Mutating an antibody Fv against a NIPSNAP protein

The target is a NIPSNAP protein from Actinomycetes: MPRTTQLRTYTIKPEMLDAWLGLWHTEIVPLRRAHGFEIGLAWVDREHSRFVWLIAYDGEDGFAAANARYWNSPERERMPLQPEDYLVGSEVRDVEPA

The starting Fv, with each chain numbered sequentially: VH: QVQLVQSGAEVKKPGSSVKVSCKASGGTSNEYKDSWVRQAPGQGLEYLGYIKEQYGKYNYNEKFKGRVTITADKSTSTAYMELSSLRSEDTAVYYCARSPLFPSPNEKPSEVWGQGTMVTVSS VL: DVVMTQSPLSLPVTLGQPASISCRSSQSLVDKNGNTYLNWFQQRPGQSPRRLIYKVSNRDSGVPDRFSGSGSGTDFTLKISRVEAEDVGVYYCMQKVRGRYTFGQGTKLEIK

The two are predicted to dock like this:
């Protein structure tokens, strides 16, 4: 299967930005990696309360199947993070190396 | 403004299946949750499950243990709820509801409900 | 399962008077992040349900400000400051903690 890489841009509630960063590092990244995702670079734009990161997957079942498996896993269900409590918007784009 | 229109009433025999549709129009939200709730005659509300189609995330009420399947077709903006192995106690009005996942910062969120679909299970 | 218990189950009110509906949960509805997922719904006669309040006290879009929600932990209240004829219907509380959504049994509000 071709590798899929997504550029994700989140607009975070300003009062939740530091909590988001902590949970992203401690909860999201390890579980994403356990599901076979590669986590690329991540950046924060504090002035605009935006978080930008790269996530990729090259398994034979494809990104969509792996993403559904992640979201429906018992570990994700128990995660103390509901995105709607942190985010006010998200944009996801497929990208490729320049 | 999002509007949800459900398929028409159905009369079914015990042991059969029903698939209720819920077509959305007028909305521009790219990320939303579609929920399903039922109400037996003269009774309260009972949750069935939801789908966050953009993530492939499902949640089902375990009471129905494999009898309920919730799907969506993005190309037609239509969500579906299928209930199998029907029993007389499944006679109810079935509702769909949609809410945006990330409402705009200066707007209060809005949850919209379909008109309901009466499903009658009788021999 | 989290049990949601409403009182009263029947609530006759005079037009223009306040109304108050109680909802109690069998377990705390506060999640690990301090959010409390308690919603209120209204169902007018012959109509679909409508969400009024989300997360205890936040009014949904288009909900009049005479509706207010309060409470914490396991005890929650929906108040209508001045009941109008259009407020007749059944009111439900609902919890969304732990991924299993459960409703209270409903409170029927009537004009006497």
């Amino acid at each position: 299967m071709p590798r899929t890489t997504q550029l994700r841009t989140y607009t975070i509630k300003p009062e939740m930005l530091d909590a988001w960063l902590g949970l992203w590092h401690t909860e999201i990244v390890p579980l994403r990696r356990a599901h076979g995702f590669e986590i690329g670079l991540a950046w924060v734009d504090r002035e605009h309360s935006r978080f930008v990161w790269l996530i990729a997957y090259d398994g034979e079942d494809g990104f969509a199947a792996a993403n559904a498996r992640y979201w429906n896993s018992p570990e994700r269900e128990r995660m103390p993070l509901q995105p709607e409590d942190y985010l006010v918007g998200s944009e996801v784009r497929d990208v490729e190396p320049a | 403004q999002v509007q949800l229109v459900q398929s028409g009433a159905e009369v079914k025999k015990p042991g059969s299946s029903v698939k209720v549709s819920c077509k959305a129009s007028g909305g521009t939200s790219n990320e939303y949750k579609d929920s399903w709730v039922r109400q037996a005659p003269g009774q309260g509300l009972e949750y069935l499950g939801y789908i966050k189609e953009q993530y492939g995330k499902y949640n089902y009420n375990e009471k129905f243990k494999g009898r309920v399947t919730i799907t969506a077709d993005k190309s037609t903006s239509t969500a579906y709820m299928e209930l199998s192995s029907l029993r007389s106690e499944d006679t109810a009005v079935y509702y769909c509801a949609r809410s945006p996942l990330f409402p705009s910062p200066n707007e209060k969120p809005s949850e919209v409900w379909g008109q309901g679909t009466m499903v009658t299970v009788s021999s | 399962d989290v049990v949601m218990t409403q009182s009263p189950l029947s609530l006759p009110v005079t037009l223009g008077q306040p109304a108050s509906i109680s909802c109690r949960s069998s377990q705390s509805l506060v999640d690990k992040n301090g959010n409390t997922y308690l919603n209120w719904f209204q169902q007018r006669p012959g109509q679909s349900p409508r969400r009024l309040i989300y997360k205890v006290s936040n009014r949904d879009s288009g909900v009049p400000d005479r509706f207010s929600g309060s409470g914490s932990g396991t005890d929650f209240t929906l108040k209508i400051s001045r009941v109008e004829a259009e407020d007749v219907g059944v009111y439900y509380c609902m919890q969304k903690v732990r991924g299993r959504y459960t409703f209270g049994q409903g409170t029927k509000l009537e004009i006497k």

Every structure and binding outcome here comes from computation rather than experiment.

1. Which way does heavy-chain Glu31Asp shift predicted affinity? Result: Neither way; it stays about level, and the starting design remains the incumbent. In CDR-H1, Glu31 hydrogen-bonds to target Ser90. Aspartate keeps the charge but is one carbon shorter and only grazes that serine, which suggests the bond contributes little.

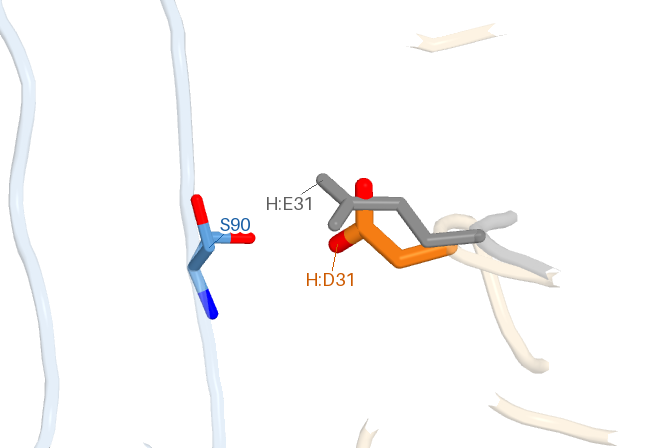
Heavy-chain Glu31Asp beside target Ser90, with the old side chain gray, the new one orange and the target blue. The close-ups each come from a single predicted structure, whose polar contacts are dashed; the description keeps to bonds found in a majority of the models.

2. Does heavy-chain Tyr58Phe weaken or strengthen the modelled association? Result: It does neither, and the incumbent stays. This CDR-H2 residue hydrogen-bonds to target Asn72 through its backbone, so the bond survives removal of the side-chain hydroxyl. Elsewhere, light-chain Asn33 settles against target Pro80, with no evident net benefit.

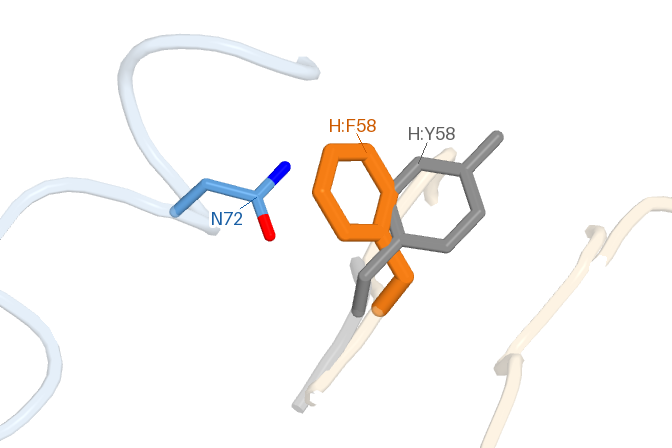
Heavy-chain Tyr58Phe beside target Asn72.

3. After heavy-chain Gly56Tyr + Lys57Met + light-chain Asn33Tyr + Tyr37Leu, does binding go down? Result: Yes, predicted binding falls sharply. In the incumbent's CDR-H2, the Gly56 backbone bonds to target Asn72, while Lys57 lies against target Trp71 and forms a salt bridge with Glu77. In CDR-L1, Asn33 skims target Pro80, Leu81 and Tyr86, and Tyr37 bonds to target Asp85. The variant cannot be placed reliably, so losing glycine's flexibility or lysine's charge is only a possible cause.

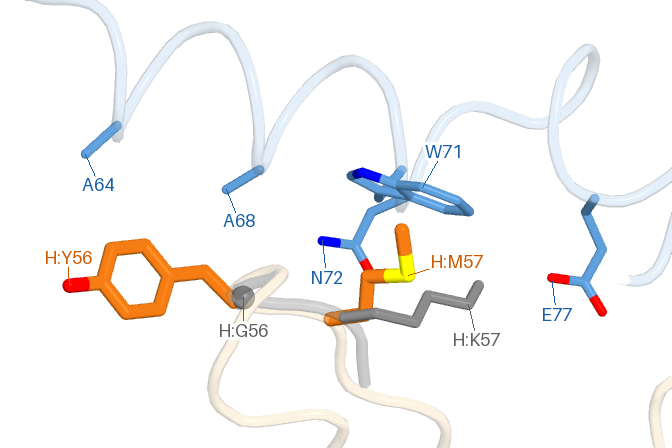
Heavy-chain Gly56Tyr + Lys57Met laid onto the earlier design's pose, near target Trp71, Asn72 and Glu77.

4. Is binding lost with heavy-chain Glu31Tyr + Asp34Ile + Tyr58Ile + light-chain Asn33Tyr? Result: Yes, computed binding declines steeply. Beforehand, heavy-chain Glu31 and Tyr58 bond to target Ser90 and Asn72 respectively, heavy-chain Asp34 has no lasting target contact, and light-chain Asn33 only brushes the surface. No dependable binding geometry emerges afterward, and no single mutation can be blamed.

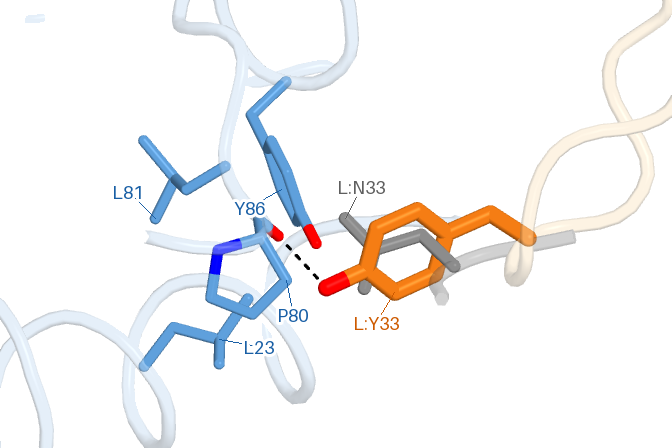
Light-chain Asn33Tyr with target Leu23, Pro80, Leu81 and Tyr86.

5. Is there any binding benefit from heavy-chain Glu31Thr + Tyr55Asn + Lys57Ser + Phe102Trp? Result: None; the set is a major predicted liability. Besides the bond to target Ser90, it puts substantial packing at risk. Heavy-chain Tyr55 and Lys57 rest on target Trp71, and Phe102 in CDR-H3 nestles among target Pro83, Glu84, Leu87, Val88 and Gly89. Shrinking the first pair while enlarging the ring may spoil both fits, though the variant's position is too uncertain to tell.

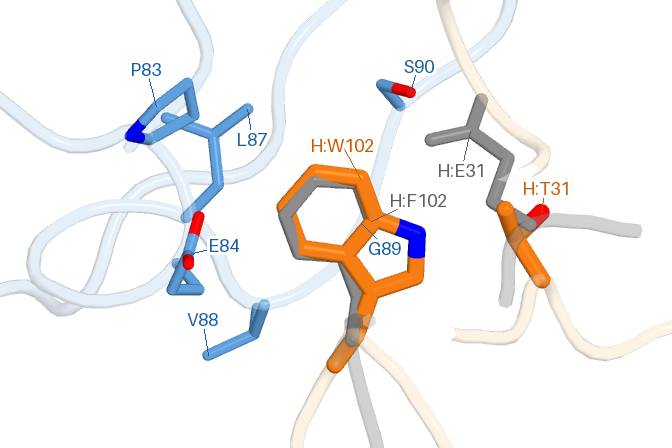
Heavy-chain Phe102Trp + Glu31Thr with target Pro83, Glu84 and Leu87 through Ser90.

6. If we make light-chain Tyr37Phe, do we lose affinity? Result: No, predicted affinity is about the same, and the incumbent stays. Without its hydroxyl, the ring loses the hydrogen bond to target Asp85 and has no persistent contact left. That bond appears dispensable in this background.

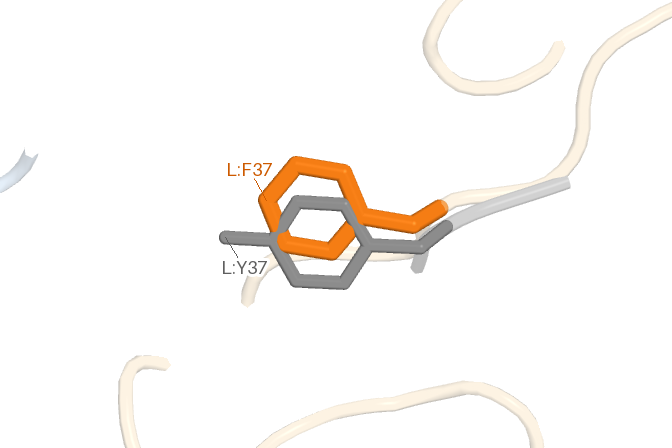
Light-chain Tyr37Phe, with the old binder laid onto the new pose and no target residue close enough to draw.

7. In which direction does heavy-chain Pro103Val move affinity? Result: Upward; predicted affinity rises, and this design becomes the incumbent. Proline and valine both make only glancing contact with target Val88, so the contacts at this position do not explain the gain. Removing proline's backbone constraint may help CDR-H3 settle around neighboring Phe102.

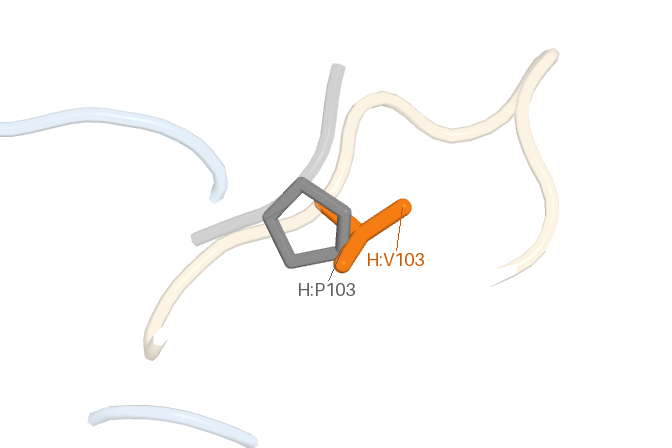
Heavy-chain Pro103Val, with no target residue close enough to draw.

8. Does heavy-chain Glu31Asn + Leu101Lys + Pro105Val + light-chain Asn35Lys weaken or strengthen the association? Result: It greatly weakens the modelled association. In the incumbent, heavy-chain Glu31 and Leu101 lightly touch target Ser90 and Glu84 respectively, heavy-chain Pro105 rests on target Val88, and light-chain Asn35 bonds to target Asp85. Lysines near acidic residues might look attractive, but salt bridges need suitable geometry. With no trustworthy placement for the variant, the cause stays open.

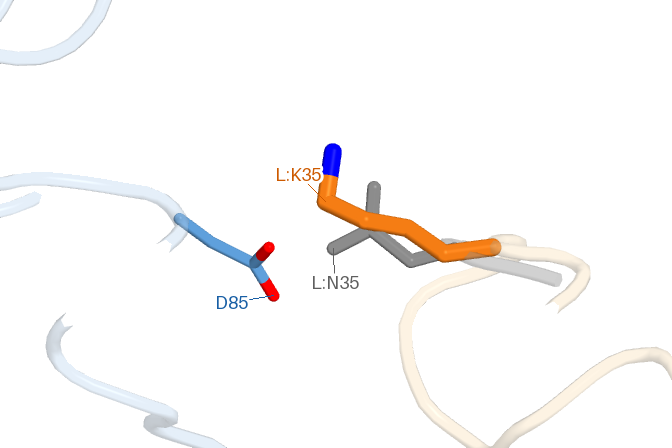
Light-chain Asn35Lys beside target Asp85.

9. Does binding go down after light-chain Asn35Phe? Result: No, predicted binding goes up instead, and the mutation joins the incumbent. This CDR-L1 position trades a hydrogen bond to target Asp85 for packing against Met16 and Asp85. Methionine is a good partner for aromatic rings, and covering it plausibly repays the lost polar bond.

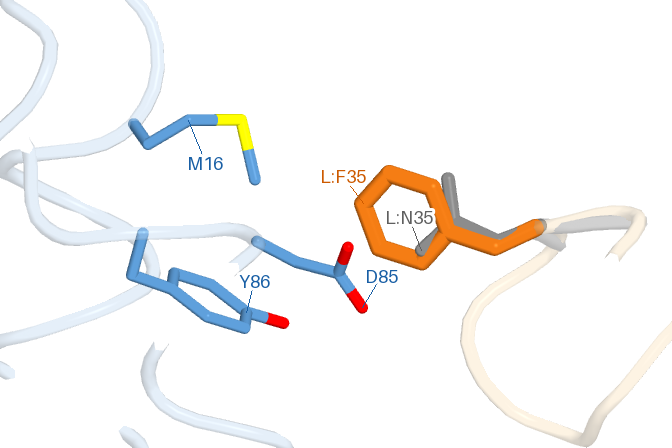
Light-chain Asn35Phe with target Met16, Asp85 and Tyr86.

10. Is binding lost with light-chain Asn33Tyr alone? Result: Yes, computed binding declines, so the incumbent stays. Asn33 sits against target Pro80 and hydrogen-bonds to its backbone. Tyrosine keeps the packing, reaches target Leu23 and bonds to Glu27, but gives up the backbone bond. In this setting, the wider reach apparently fails to cover the cost of the swap.

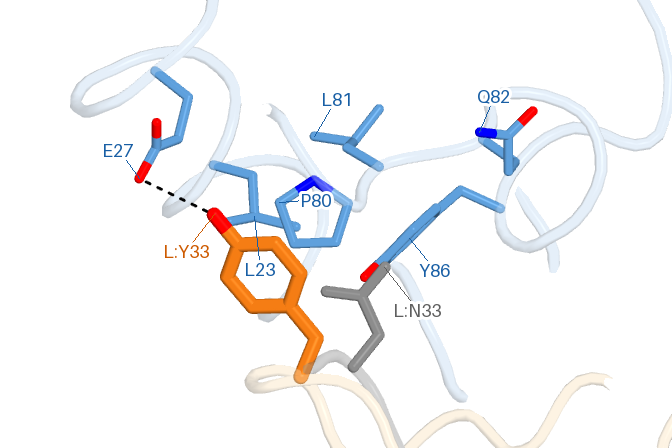
Light-chain Asn33Tyr among target Leu23, Glu27, Pro80 and Leu81.

11. Any binding benefit from heavy-chain Glu31Tyr + Tyr58Ile + light-chain Asp31Asn + Asn33Tyr? Result: Yes, a predicted benefit, and all four mutations enter the incumbent. Heavy-chain Tyr31 lies against target Ser90, which glutamate was by now only grazing, and Ile58 keeps the backbone bond to target Asn72. Light-chain Asn31 meets target Pro80, where aspartate had no stable contact. Light-chain Tyr33 again exchanges the Pro80 backbone bond for one to target Glu27, now packing against Leu81 as well as Leu23 and Pro80. Heavy-chain Lys52 also gains a bond to target Gln82. Removing a negative charge from CDR-L1 may help the loop sit on this acidic surface, but no mutation can take individual credit.

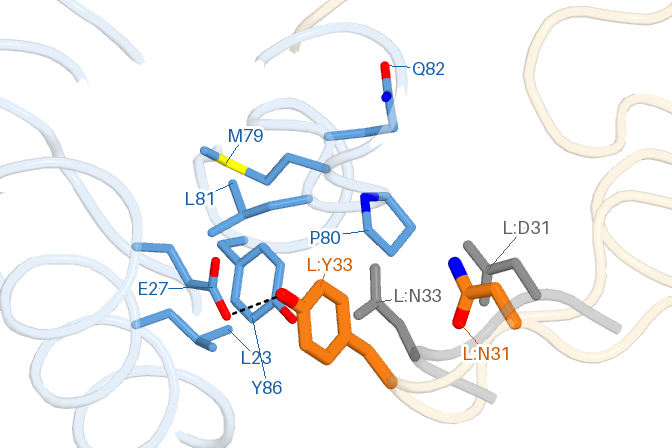
Light-chain Asn33Tyr + Asp31Asn with target Leu23, Glu27, Pro80, Leu81 and Gln82.

12. If we make light-chain Tyr37Trp, do we lose affinity? Result: Yes, predicted affinity falls a long way. Tyrosine both touches and hydrogen-bonds to target Asp85, whereas tryptophan keeps only the packing. Since phenylalanine sheds that bond harmlessly in design 6, the larger ring may be the problem, or the bond may matter more in the current interface.

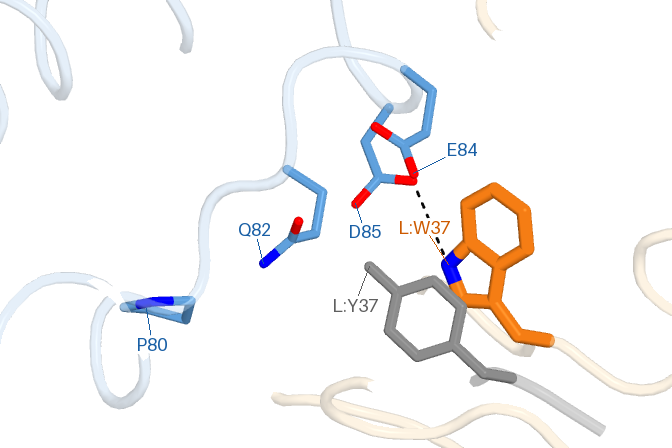
Light-chain Tyr37Trp with target Pro80, Gln82, Glu84 and Asp85.

13. Which way does heavy-chain Lys33Glu shift affinity? Result: Neither way; expected affinity is about unchanged, and the incumbent keeps lysine. Neither side chain consistently reaches the target from this CDR-H1 position, which probably explains why even a charge reversal is tolerated.

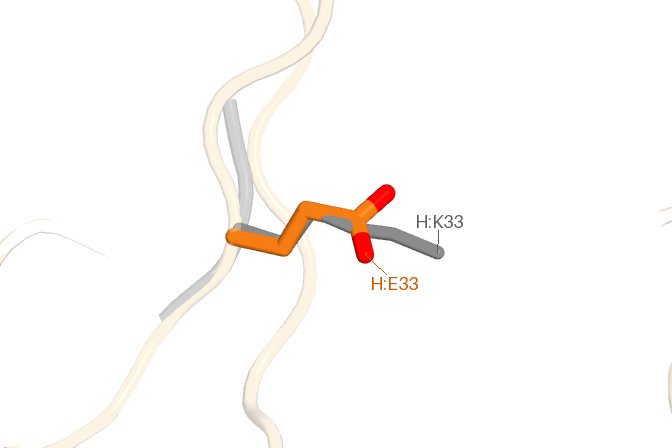
Heavy-chain Lys33Glu, with no target residue near enough to show.

14. Does heavy-chain Phe102Leu + Val103Ala + light-chain Phe35Tyr + Lys55His strengthen or weaken the association? Result: It severely weakens the predicted association. Heavy-chain Phe102 covers target Pro83, Glu84 and Leu87 through Ser90, while Val103 brushes target Val88. Light-chain Phe35 lies on target Met16, Asp85 and Tyr86, and Lys55 in CDR-L2 pairs with target Asp85 despite the like charge of target Lys13 nearby. Reduced packing and a lost salt bridge are plausible costs, but the variant has no reliable bound arrangement to inspect.

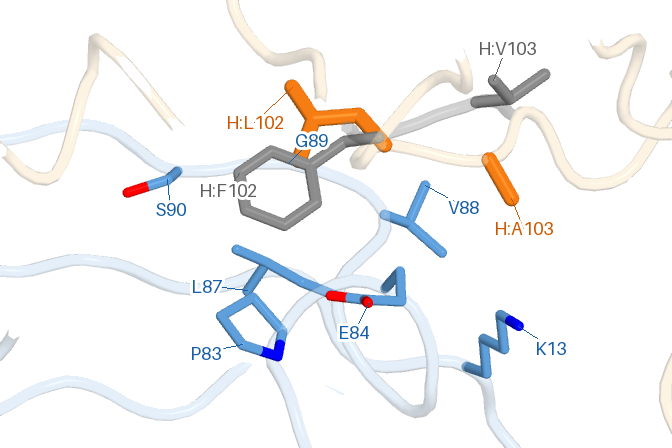
Heavy-chain Phe102Leu + Val103Ala with target Lys13, Pro83, Glu84 and Leu87 through Ser90.

15. After heavy-chain Tyr31Asn + Tyr55Asp + light-chain Tyr33Leu + Phe35Tyr, does binding go down? Result: Yes, modelled binding drops heavily. Heavy-chain Asn31 bonds to the backbone of target Ser90 instead of packing there, and Asp55 still meets target Trp71, though without a ring. Light-chain Leu33 leaves target Leu23, Glu27, Pro80 and Leu81 for Met16, Asp85 and Tyr86. Light-chain Tyr35 gives up target Met16 and Tyr86, stays against Asp85, and bonds to its backbone and to Lys13. Light-chain Asn31 switches from target Pro80 to a bond with Asp85, while heavy-chain Leu101 and Pro105 lose their packing against target Glu84 and Val88. The new hydrogen bonds seem a poor exchange for the lost packing.

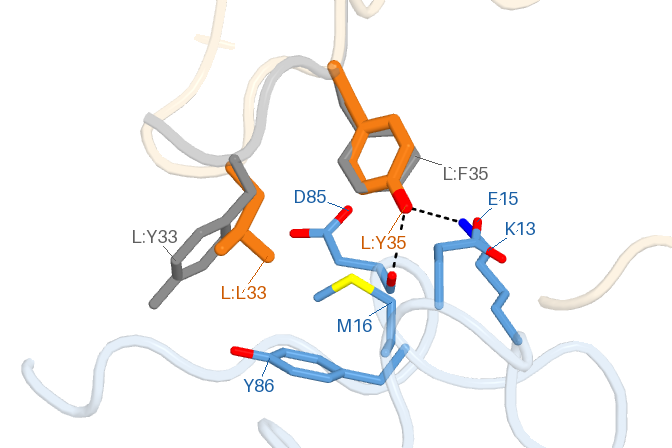
Light-chain Tyr33Leu + Phe35Tyr near target Lys13, Met16, Asp85 and Tyr86, with the old binder laid onto the new pose.

16. Is binding lost with heavy-chain Pro105Glu? Result: No, predicted binding is preserved, and the incumbent stays. This CDR-H3 residue moves from target Val88 to Lys13 and Pro14, close to the like charge of Glu15. Light-chain Asn31 also gains a bond to the target's Pro80 backbone. The gains and costs may roughly cancel.

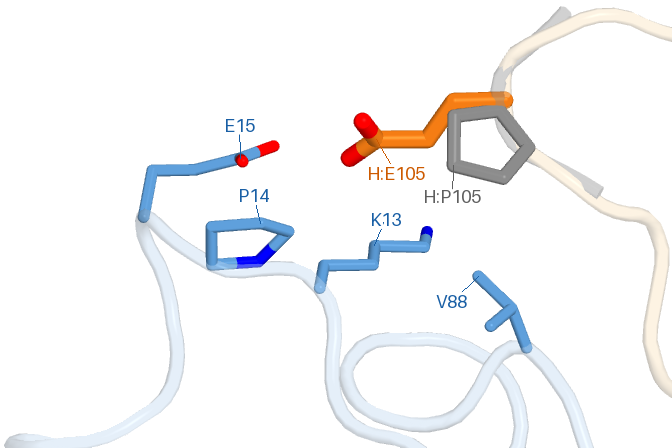
Heavy-chain Pro105Glu with target Lys13, Pro14, Glu15 and Val88.

17. Is there any binding benefit from heavy-chain Tyr31Asn + Val103Ile + light-chain Asn31His + Tyr33Phe? Result: None; it is a large predicted liability. Heavy-chain Asn31 only skims target Ser90, where tyrosine packs, and Ile103 touches target Val88 as faintly as valine does. Light-chain His31 stays against target Pro80. Light-chain Phe33 retains target Leu23 and Pro80 but loses Leu81 and, lacking a hydroxyl, the Glu27 bond. Losing the tyrosines' contacts may explain the drop, although the four mutations cannot be separated.

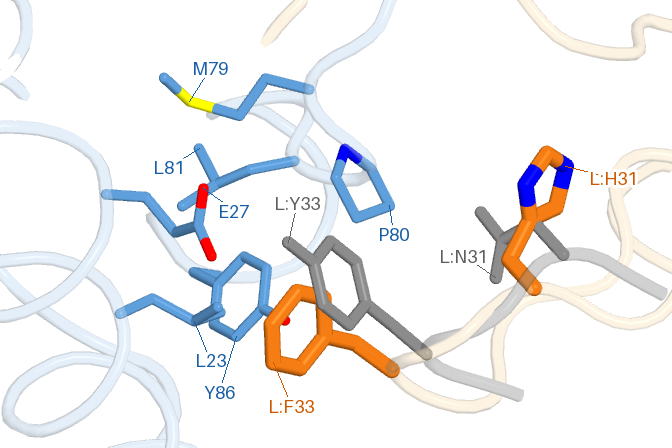
Light-chain Tyr33Phe + Asn31His with target Leu23, Glu27, Pro80 and Leu81.

18. If we make heavy-chain Tyr55Arg, do we lose affinity? Result: Yes, predicted affinity falls sharply. Tyr55 rests against target Trp71, and with arginine the complex can no longer be modelled with confidence. Arginine can stack on tryptophan in other settings, but this site appears to prefer a neutral aromatic ring to a long, charged side chain.

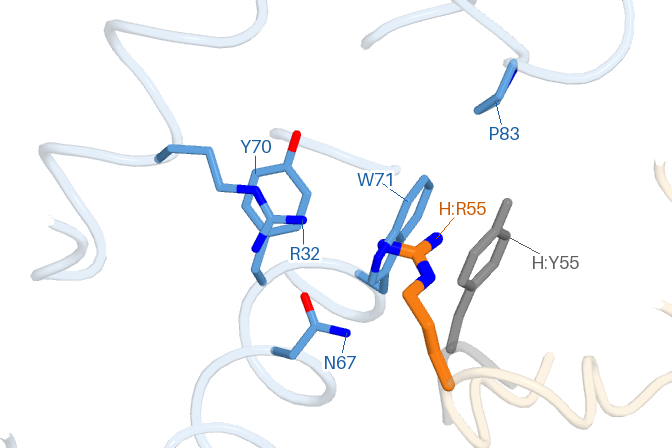
Heavy-chain Tyr55Arg laid onto the earlier design's pose, near target Arg32, Asn67, Tyr70, Trp71 and Pro83.

The best overall is design 11, predicted to bind far better than the start. It carries heavy-chain Glu31Tyr + Tyr58Ile + Pro103Val and light-chain Asp31Asn + Asn33Tyr + Asn35Phe.

Its sequence is: VH: QVQLVQSGAEVKKPGSSVKVSCKASGGTSNYYKDSWVRQAPGQGLEYLGYIKEQYGKINYNEKFKGRVTITADKSTSTAYMELSSLRSEDTAVYYCARSPLFVSPNEKPSEVWGQGTMVTVSS VL: DVVMTQSPLSLPVTLGQPASISCRSSQSLVNKYGFTYLNWFQQRPGQSPRRLIYKVSNRDSGVPDRFSGSGSGTDFTLKISRVEAEDVGVYYCMQKVRGRYTFGQGTKLEIK

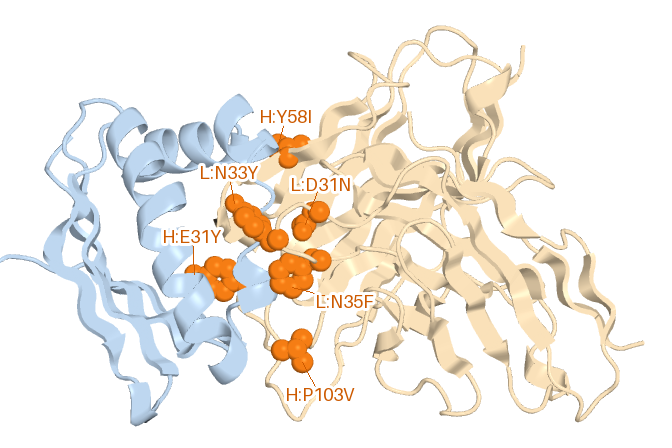
The whole final complex, with the target pale blue, the binder pale orange and side chains that differ from the start as orange spheres.

On the heavy chain, the predictions favor aromatic packing, with Tyr55 against target Trp71 and Phe102 against Pro83, Glu84 and Leu87 through Ser90. The case for Phe102 rests on its contacts and on combined mutations only. Valine is preferred to proline at position 103. CDR-H2 supplies polar support, pairing Lys52 with target Glu84 and Lys57 with target Glu77. Positions 56 and 58 hold target Asn72 through their backbones, and 58 accepts several side chains.

On the light chain, they favor phenylalanine over asparagine at position 35, against target Met16, Asp85 and Tyr86, with light-chain Tyr37 and Lys55 also engaging Asp85. Tyr33 spans target Leu23, Pro80 and Leu81 and bonds to Glu27, but it is favored only alongside light-chain Asn31 and heavy-chain Tyr31 and Ile58.

The predictions argue against arginine at heavy-chain 55, tryptophan at light-chain 37, and replacing several of the interface's aromatic residues at once. Extra hydrogen bonds are no guarantee of better predicted binding, especially when they come at the expense of packing.